# Reading an antibody interface on ribosomal protein uS17

An arginine, long and positively charged, projects from a strand of small ribosomal subunit protein uS17, the target here. It shares the site with lysines and nonpolar side chains.

Target sequence: MREGKRKNMSNKKVLTGIVVDAKCDKTIKVMVSRMIMHKTYKKIVKKRKNYVVHDEHNQYKCGDVVKIQEHIPISATKRWIVI

Starting antibody Fv: VH: QVQLTESGPGLVAPSQSLSITCTVSGFSLTYYDIHWVRQPPGKGLEWLVVINSNGDKYYNSALKSRLSISKDNSKSQVFLKMNSLQTDDTAMYYCARLDAPDYWGQGTTLTVSS VL: DIELTQSPATLSVTPGDSVSLSCRASQSIEDELHWYQQKSHESPRLLIKYAKYLMSGIPSRFSGSGSGTDFTLSINSVETEDFGMYFCQQDRMYPYTFGGGTKLEIK

The two are predicted to dock like this:
Amino acid sequence: MREGKRKNMSNKKVLTGIVVDAKCDKTIKVMVSRMIMHKTYKKIVKKRKNYVVHDEHNQYKCGDVVKIQEHIPISATKRWIVI
Amino acid sequence: QVQLTESGPGLVAPSQSLSITCTVSGFSLTYYDIHWVRQPPGKGLEWLVVINSNGDKYYNSALKSRLSISKDNSKSQVFLKMNSLQTDDTAMYYCARLDAPDYWGQGTTLTVSS
Amino acid sequence: DIELTQSPATLSVTPGDSVSLSCRASQSIEDELHWYQQKSHESPRLLIKYAKYLMSGIPSRFSGSGSGTDFTLSINSVETEDFGMYFCQQDRMYPYTFGGGTKLEIK
Repeated sequence: MREGKRKNMSNKKVLTGIVVDAKCDKTIKVMVSRMIMHKTYKKIVKKRKNYVVHDEHNQYKCGDVVKIQEHIPISATKRWIVI
Repeated sequence: QVQLTESGPGLVAPSQSLSITCTVSGFSLTYYDIHWVRQPPGKGLEWLVVINSNGDKYYNSALKSRLSISKDNSKSQVFLKMNSLQTDDTAMYYCARLDAPDYWGQGTTLTVSS
Repeated sequence: DIELTQSPATLSVTPGDSVSLSCRASQSIEDELHWYQQKSHESPRLLIKYAKYLMSGIPSRFSGSGSGTDFTLSINSVETEDFGMYFCQQDRMYPYTFGGGTKLEIK
């Protein structure tokens, strides 16, 4: 995760995730995960976040692995595009 | 294309140490985690260790005292070491990206025998 | 550590049958359960990620369901190329773990 993102001074984040919902027009949900220390379990666990992502051409489906980039809001909830 | 290839000694005596190298191509070790998984003959898969893209390492609890892992990002190589080998360490050893999509090497066989 | 228990250990079927394979986790892993196929003398191959998402190139006769602790891999109308071993795997937390496997074999 550090390479190209965390040490870069870029103001546009790029993440990799899996499409978990593609039912809406031009909109997909992409799940991105990371490993964190869980305070309660005192173990390294996976945390996930779903991103609402613009898919202009409806070209992605559930199970697809995609890269997403931070973008000026396209709608109230869509701040990411598929790239 | 993405490829992972394991190379190791094949046959070692009990109590000796194992070194296996995973050589990768088609991607950078600075962006992907590499896992080691073994499979004894006719048996299931056992996860051993991961080295994350940032260099953090996490080990199988039962094997932690005998395992070490390192990598050289510039050479695209990941190194697994295991000490104090026993006959029940006989297995196929894989390096893999356990992502979607997944990528596995073809595996390298280790036989521990006197 | 999270233990994954697969059942049955062996499933003998005729091509054309539909089957279900079970994986049970010792604690909740949400949907962080993944299914692999392994044919004789081959490396494992990911079939299903996050309990239900079918990987590209995997036939639609495969499907997955479940969350929490109980998960199922289903194969509608088994074909001859489907015979082999099936493993579930969790990545909810380190260490990652695999189930013991289910062997799908011809009756």

The binder's chains, VH and VL, are each numbered sequentially. All structures and binding outcomes here are computational estimates, and none has been measured. Each step modifies the baseline, meaning the best design so far.

## The light-chain loops and their neighbours

Step 1. The starting design has no reliable pose, so its contacts are unknown. What follows from changing VL Glu32 to Val in CDR-L1 and VL Tyr96 to Phe in CDR-L3?

Prediction: The modelled interaction gets much stronger, and this becomes the baseline. Val32 grazes target Lys46, and Phe96 grazes target Met35. Shedding polar groups may ease burial, but such light contacts explain little, and neither substitution can be credited separately.

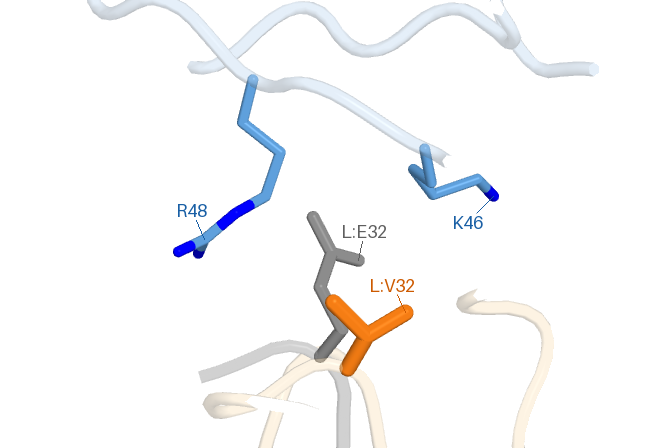
VL Glu32 to Val near target Lys46 and Arg48, with the old side chain gray, the new one orange and target residues blue. Here and below, any dashes link polar atoms that lie close in one sampled model; the text goes by what most predictions agree on, which may be fewer bonds.

Step 2. VH Tyr58 in CDR-H2 rests against target Ile44. VL Tyr50 in CDR-L2 lies against target Ile18, Met31, Lys46 and Arg48 and hydrogen-bonds to Ser33. How does changing Tyr58 to Pro and Tyr50 to Ile fare?

Prediction: This is a far poorer predicted binder, with no dependable pose. Isoleucine lacks tyrosine's reach and hydroxyl, while proline restricts the backbone; either could be responsible.

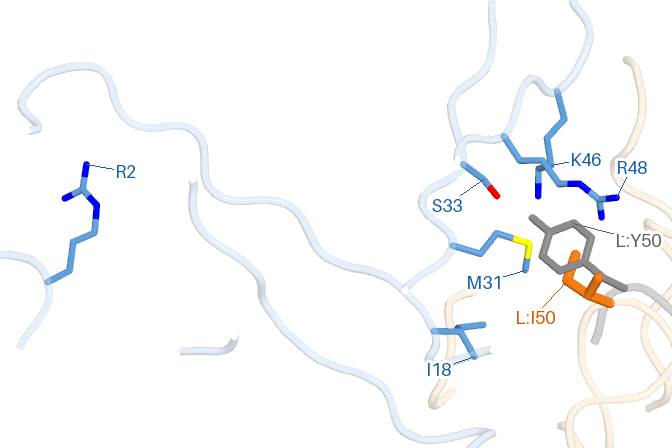
VL Tyr50 to Ile, with target Ile18, Met31, Ser33, Lys46 and Arg48.

Step 3. VL Leu54 in CDR-L2 brushes target Cys62 and Gly63. What does Leu54 to Ala do?

Prediction: The modelled interaction holds about steady, and the baseline stays. Ala54 still brushes Gly63, so the larger side chain probably adds little.

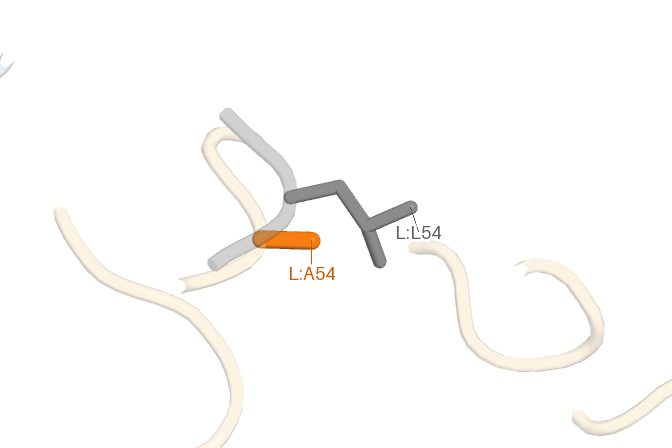
VL Leu54 to Ala, with no target residue near enough to draw.

Step 4. VL Tyr50 spans the patch around target Met31, and VL Tyr94 in CDR-L3 contacts target Met35 and Ile44. What about Tyr50 to Gln with Tyr94 to Val?

Prediction: The modelled interaction gets weaker. Gln50 keeps only Met31, while Val94 packs against Ile44 and forms a backbone hydrogen bond with it. The pose shifts, gaining some contacts but losing others at target Ile18, Val20 and Val65. Removing both rings plausibly leaves this surface less well covered.

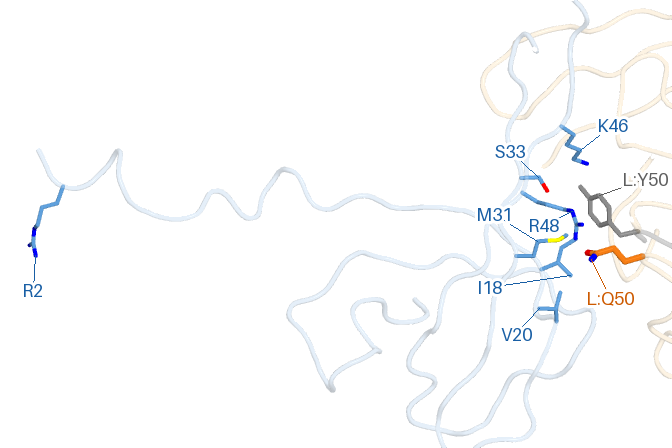
VL Tyr50 to Gln, with target Ile18, Met31, Ser33, Lys46 and Arg48.

Step 5. VL Met93 sits against target Val45, and VL Phe96 grazes target Met35. How do Met93 to Ala and Phe96 to Tyr compare with the baseline?

Prediction: They give a poorer predicted binder. Ala93 only skims target Ile44 and Val45, and Tyr96 still grazes Met35. The cost may come from alanine's minimal side chain, the restored hydroxyl, or both.

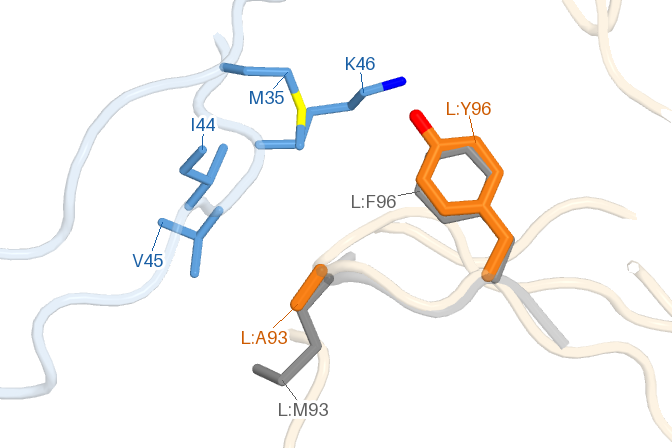
VL Met93 to Ala and Phe96 to Tyr, with target Met35, Ile44 and Val45.

Step 6. VL Val32 lightly touches target Lys46, and VL Tyr53 in CDR-L2 covers target Val20 and Met31. What comes of Val32 to Trp with Tyr53 to Phe?

Prediction: Modelled binding is much the same, so neither is kept. Trp32 reaches target Met31, Ser33, Lys46 and Arg48, and Phe53 meets Ile18, Val20 and Gly63. However, the pose shifts: VH Ala100 and VL Lys49 leave Ile18, and VL Tyr50 leaves Lys46. Gains and losses may cancel.

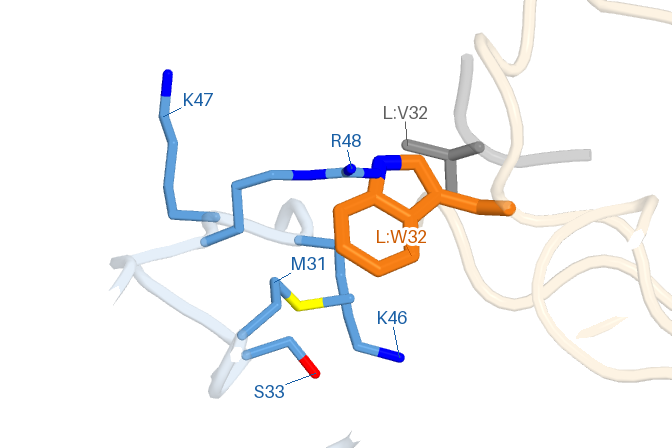
VL Val32 to Trp, with target Met31, Ser33, Lys46 and Arg48.

Step 7. VH Asn52 in CDR-H2 has no steady target contact, and VH Asp99 in CDR-H3 just reaches target Met1. What is the effect of Asn52 to Leu with Asp99 to Asn?

Prediction: There is little change in the modelled interaction, and the baseline stays. Neither new residue engages the target consistently, suggesting peripheral positions. Elsewhere, VL Lys49 comes near the like charge of target Lys46.

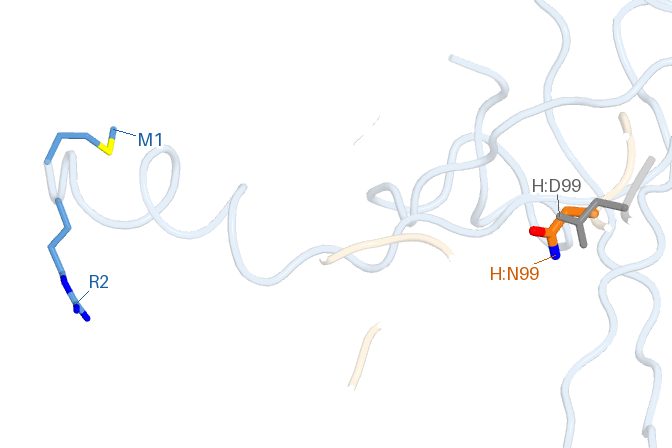
VH Asp99 to Asn, with target Met1 and Arg2.

## CDR-L2 and the strands opposite

Step 8. VL Tyr53 covers target Val20 and Met31. What does Tyr53 to Phe do alone?

Prediction: Predicted binding stays level, and the substitution is dropped. Phe53 keeps Val20 and trades Met31 for Cys62 and Gly63. The hydroxyl appears dispensable.

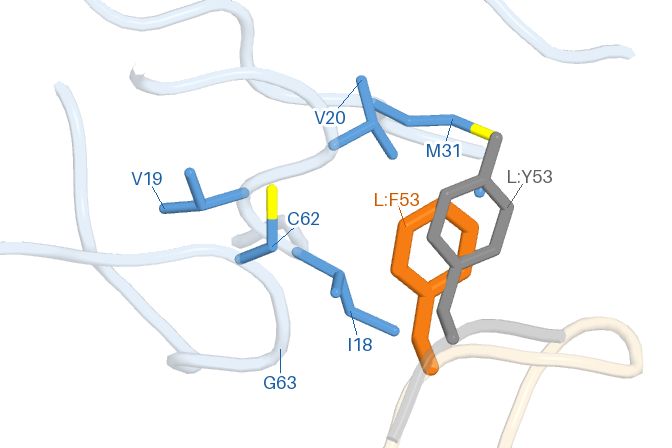
VL Tyr53 to Phe, with target Val20, Met31, Cys62 and Gly63.

Step 9. VL Asp31 in CDR-L1 forms a salt bridge with target Arg48, which VL Tyr50 also contacts. What happens with Asp31 to Tyr and Tyr50 to Leu?

Prediction: The modelled interaction gets far weaker, and no reliable pose emerges. Losing an acidic partner for Arg48 together with the hydrogen bond to target Ser33 may be too much.

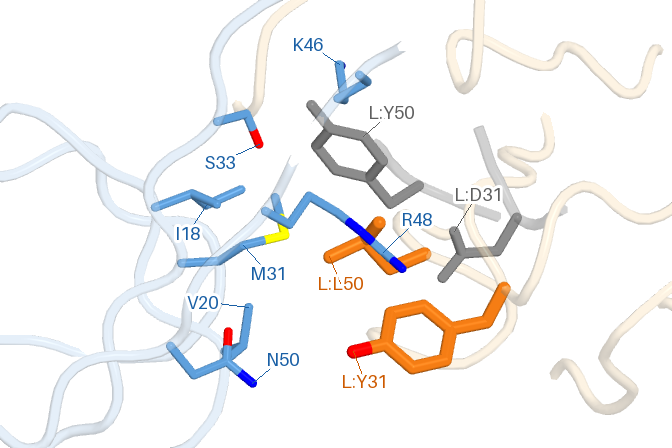
VL Asp31 to Tyr and Tyr50 to Leu, with target Met31, Ser33, Lys46 and Arg48.

Step 10. Starting from those same contacts around target Arg48, what about VL Asp31 to Tyr with VL Tyr50 to Asp?

Prediction: The result is a much poorer predicted binder. Tyr31 leans on Arg48, while Asp50 forms a salt bridge with it and contacts target Met31. Position 50 loses Ile18, Ser33 and Lys46, and VL Lys49 approaches Lys46's like charge. Ring and acid apparently cannot simply trade places.

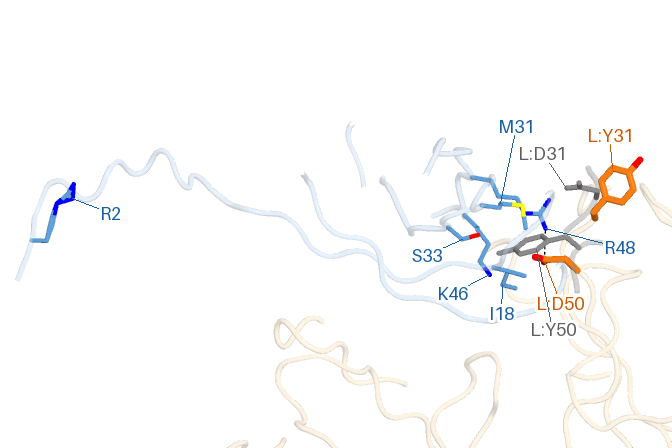
VL Asp31 to Tyr and Tyr50 to Asp, with target Met31, Lys46 and Arg48.

Step 11. VL Tyr53 lies over target Val20 and Met31. How does Tyr53 to Ile fare?

Prediction: The modelled interaction gets stronger, and Ile53 joins the baseline. It lightly touches target Ile18, Val19, Val20, Met31 and Gly63. VL Ser56 gains a hydrogen bond to the Gly63 backbone and VL Tyr94 one to that of Ile44, while VL Arg92 leaves target Val45 and the like-charged Lys47. Since Phe makes little difference, a compact branched shape probably suits this nonpolar patch better than a ring.

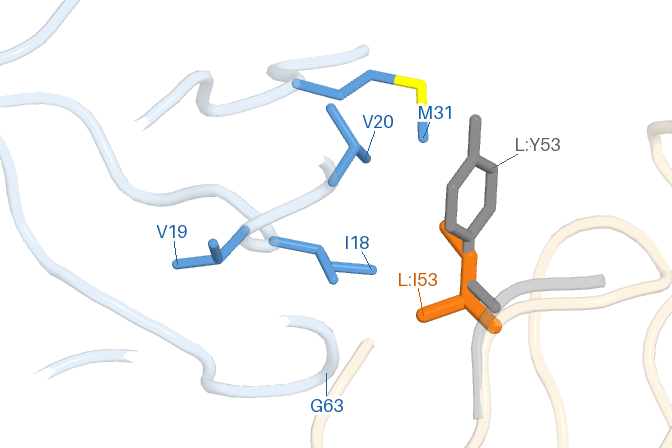
VL Tyr53 to Ile, with target Ile18, Val19, Val20, Met31 and Gly63.

## The CDR3 loops and surrounding positions

Step 12. VL Arg92 in CDR-L3 makes a backbone-to-backbone hydrogen bond with target Lys46. What does Arg92 to Tyr do?

Prediction: This is a comparable predicted binder and is not kept. Tyr92 preserves the bond, which needs no particular side chain, and packs against target Val45. VL Tyr94 loses its backbone bond to Ile44, perhaps offsetting the gain.

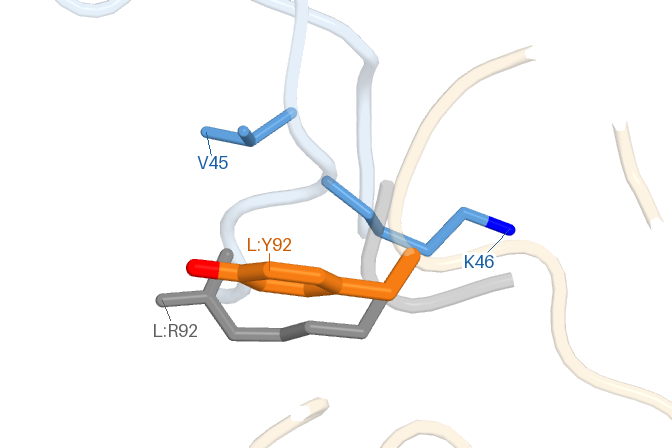
VL Arg92 to Tyr, with target Val45 and Lys46.

Step 13. In CDR-H3, VH Ala100 contacts target Ile18 and VH Pro101 contacts target Val65. What follows from Ala100 to Asn with Pro101 to Arg?

Prediction: A better predicted binder results, and both substitutions enter the baseline. Asn100 settles against target Gly17 and Val65, Arg101 keeps Val65, and VL Ile53 sits more firmly on Val20, although VL Ser56 loses its bond to Gly63. Replacing proline may let the loop adjust, but the two effects are not separated.

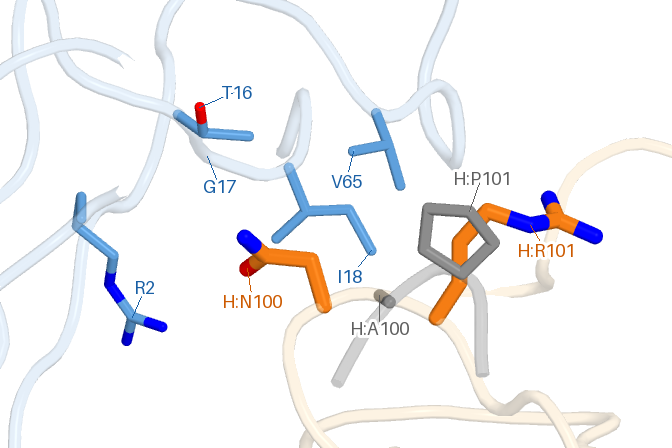
VH Ala100 to Asn and Pro101 to Arg, with target Gly17, Ile18 and Val65.

Step 14. VH Tyr31 in CDR-H1 has no lasting target contact. VL Tyr50 now contacts target Met31, Lys46 and Arg48 and hydrogen-bonds to Ser33. What about Tyr31 to Phe with Tyr50 to Glu?

Prediction: The modelled interaction is essentially unchanged, and the baseline stands. Phe31 makes no steady contact either. Glu50 keeps Met31 and forms salt bridges with Lys46 and Arg48, which may compensate for the ring. It reaches farther than Asp, but VL Asp31 is also intact here and the baseline differs, so length may not be the whole explanation.

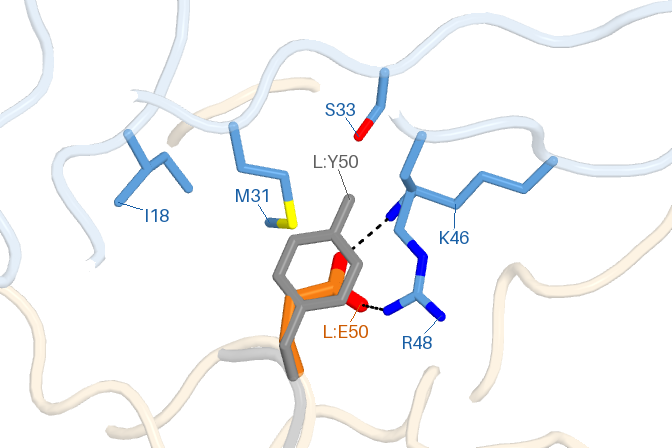
VL Tyr50 to Glu, with target Met31, Lys46 and Arg48.

Step 15. VH Tyr58 rests on target Ile44, and VL Met93 on target Val45. What comes of Tyr58 to Thr with Met93 to Ser?

Prediction: Modelled binding hardly moves, and neither is adopted. Thr58 only grazes Ile44, while Ser93 still packs against Val45. Neither position seems to require bulk.

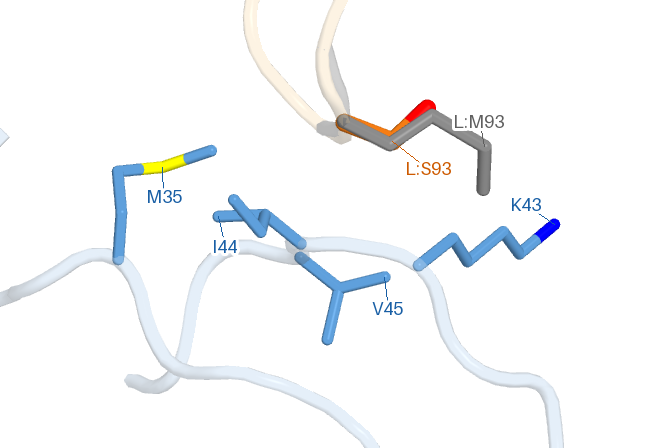
VL Met93 to Ser, with target Ile44 and Val45.

Step 16. VH Asn54 in CDR-H2 has no steady contact, and VH Asn100 meets target Gly17 and Val65. What is the effect of Asn54 to Gly with Asn100 to Ala?

Prediction: The design is about as good a predicted binder, so the baseline remains. Gly54 stays unengaged, and Ala100 keeps both contacts. This suggests that step 13 owes more to position 101, though the change at 54 leaves some doubt.

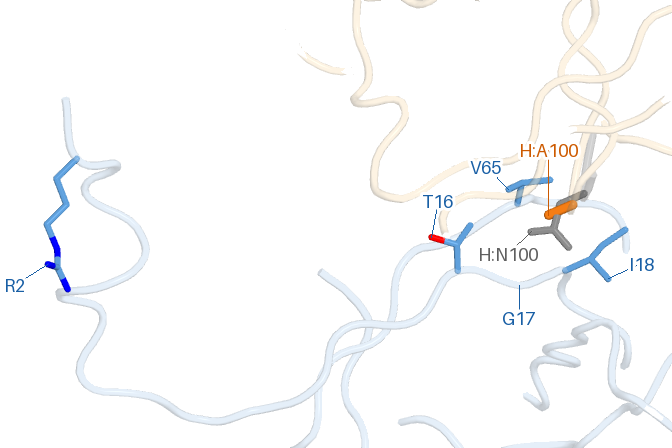
VH Asn100 to Ala, with target Gly17 and Val65.

Step 17. VH Asn100 lies against target Gly17 and Val65, and VL Arg92 bonds to the backbone of target Lys46. What happens with Asn100 to Arg and Arg92 to Tyr?

Prediction: The modelled interaction gets much weaker. Arg100 contacts target Thr16, Gly17, Ile18 and Val65 and hydrogen-bonds to the Thr16 backbone; Tyr92 keeps its backbone bond and adds Val45. Meanwhile, VL Ile53 and Met55 lose Ile18, and VL Asp91 stops packing against Lys46. Because Tyr92 alone is neutral on an earlier baseline, the bulky, charged Arg100 is the likelier cause.

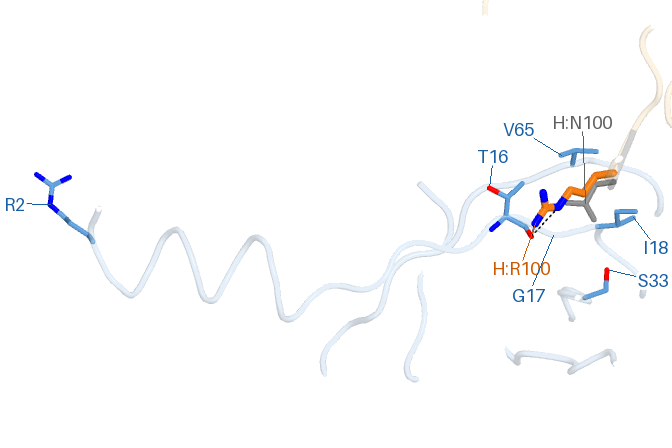
VH Asn100 to Arg, with target Thr16, Gly17, Ile18 and Val65.

Step 18. VL Met93 sits against target Val45. What does Met93 to Ser do alone?

Prediction: Predicted binding is about even, and the baseline stays. Ser93 skims target Met35, Lys43, Ile44 and Val45, while contacts at Ile18 pass from VL Ile53 and Met55 to VH Asn100. Tolerance of serine hints that Tyr96 contributes to the loss in step 5, although alanine is never tested alone.

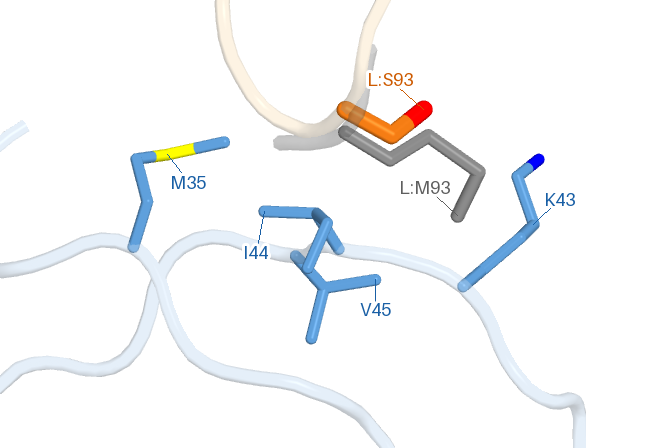
VL Met93 to Ser, with target Met35, Lys43, Ile44 and Val45.

## What the target wants

The best design comes from step 13 and carries VL Val32, Ile53 and Phe96 with VH Asn100 and Arg101. It has a confidently modelled interface and is a far better predicted binder than the start.

Final sequence: VH: QVQLTESGPGLVAPSQSLSITCTVSGFSLTYYDIHWVRQPPGKGLEWLVVINSNGDKYYNSALKSRLSISKDNSKSQVFLKMNSLQTDDTAMYYCARLDNRDYWGQGTTLTVSS VL: DIELTQSPATLSVTPGDSVSLSCRASQSIEDVLHWYQQKSHESPRLLIKYAKILMSGIPSRFSGSGSGTDFTLSINSVETEDFGMYFCQQDRMYPFTFGGGTKLEIK

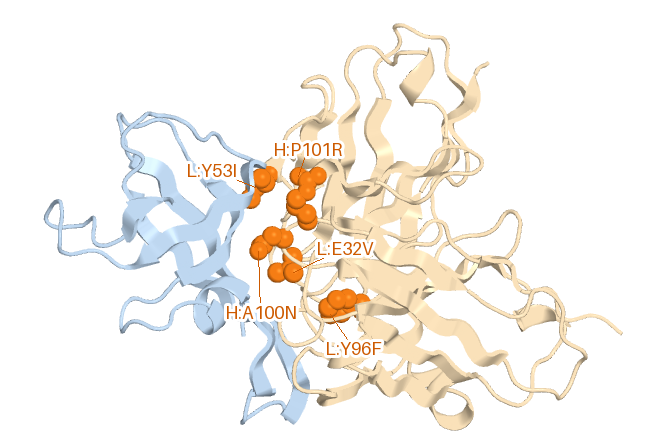
The whole final complex, with the target pale blue, the binder pale orange and side chains that differ from the start as orange spheres.

The predictions favor an interface carried mainly by VL. Acidic VL Glu30 and Asp31 pair with target Arg48, and VL Asp91 with target Lys46. VL position 50 suits a side chain that spans target Met31 and both basic residues: Tyr, or Glu in the one setting tried. VL Val32 and Phe96 are favored as a pair.

Target Ile18 and Val20 favor nonpolar cover, with Ile preferred to a ring at VL 53 and support from VL Lys49 and Met55. CDR-L3 holds the strand from target Ile44 to Lys46 through backbone bonds at VL 92 and 94, leaving some side-chain freedom at 92 and 93. Beside target Gly17 and Val65, the models favor Asn or Ala at VH 100 together with Arg101.

The combinations to avoid are those that put Arg at VH 100, or that replace VL Tyr50 with Ile, Leu, Gln or Asp while also altering another contact residue. Extra contacts from one large side chain bring no predicted gain here when its neighbours lose theirs.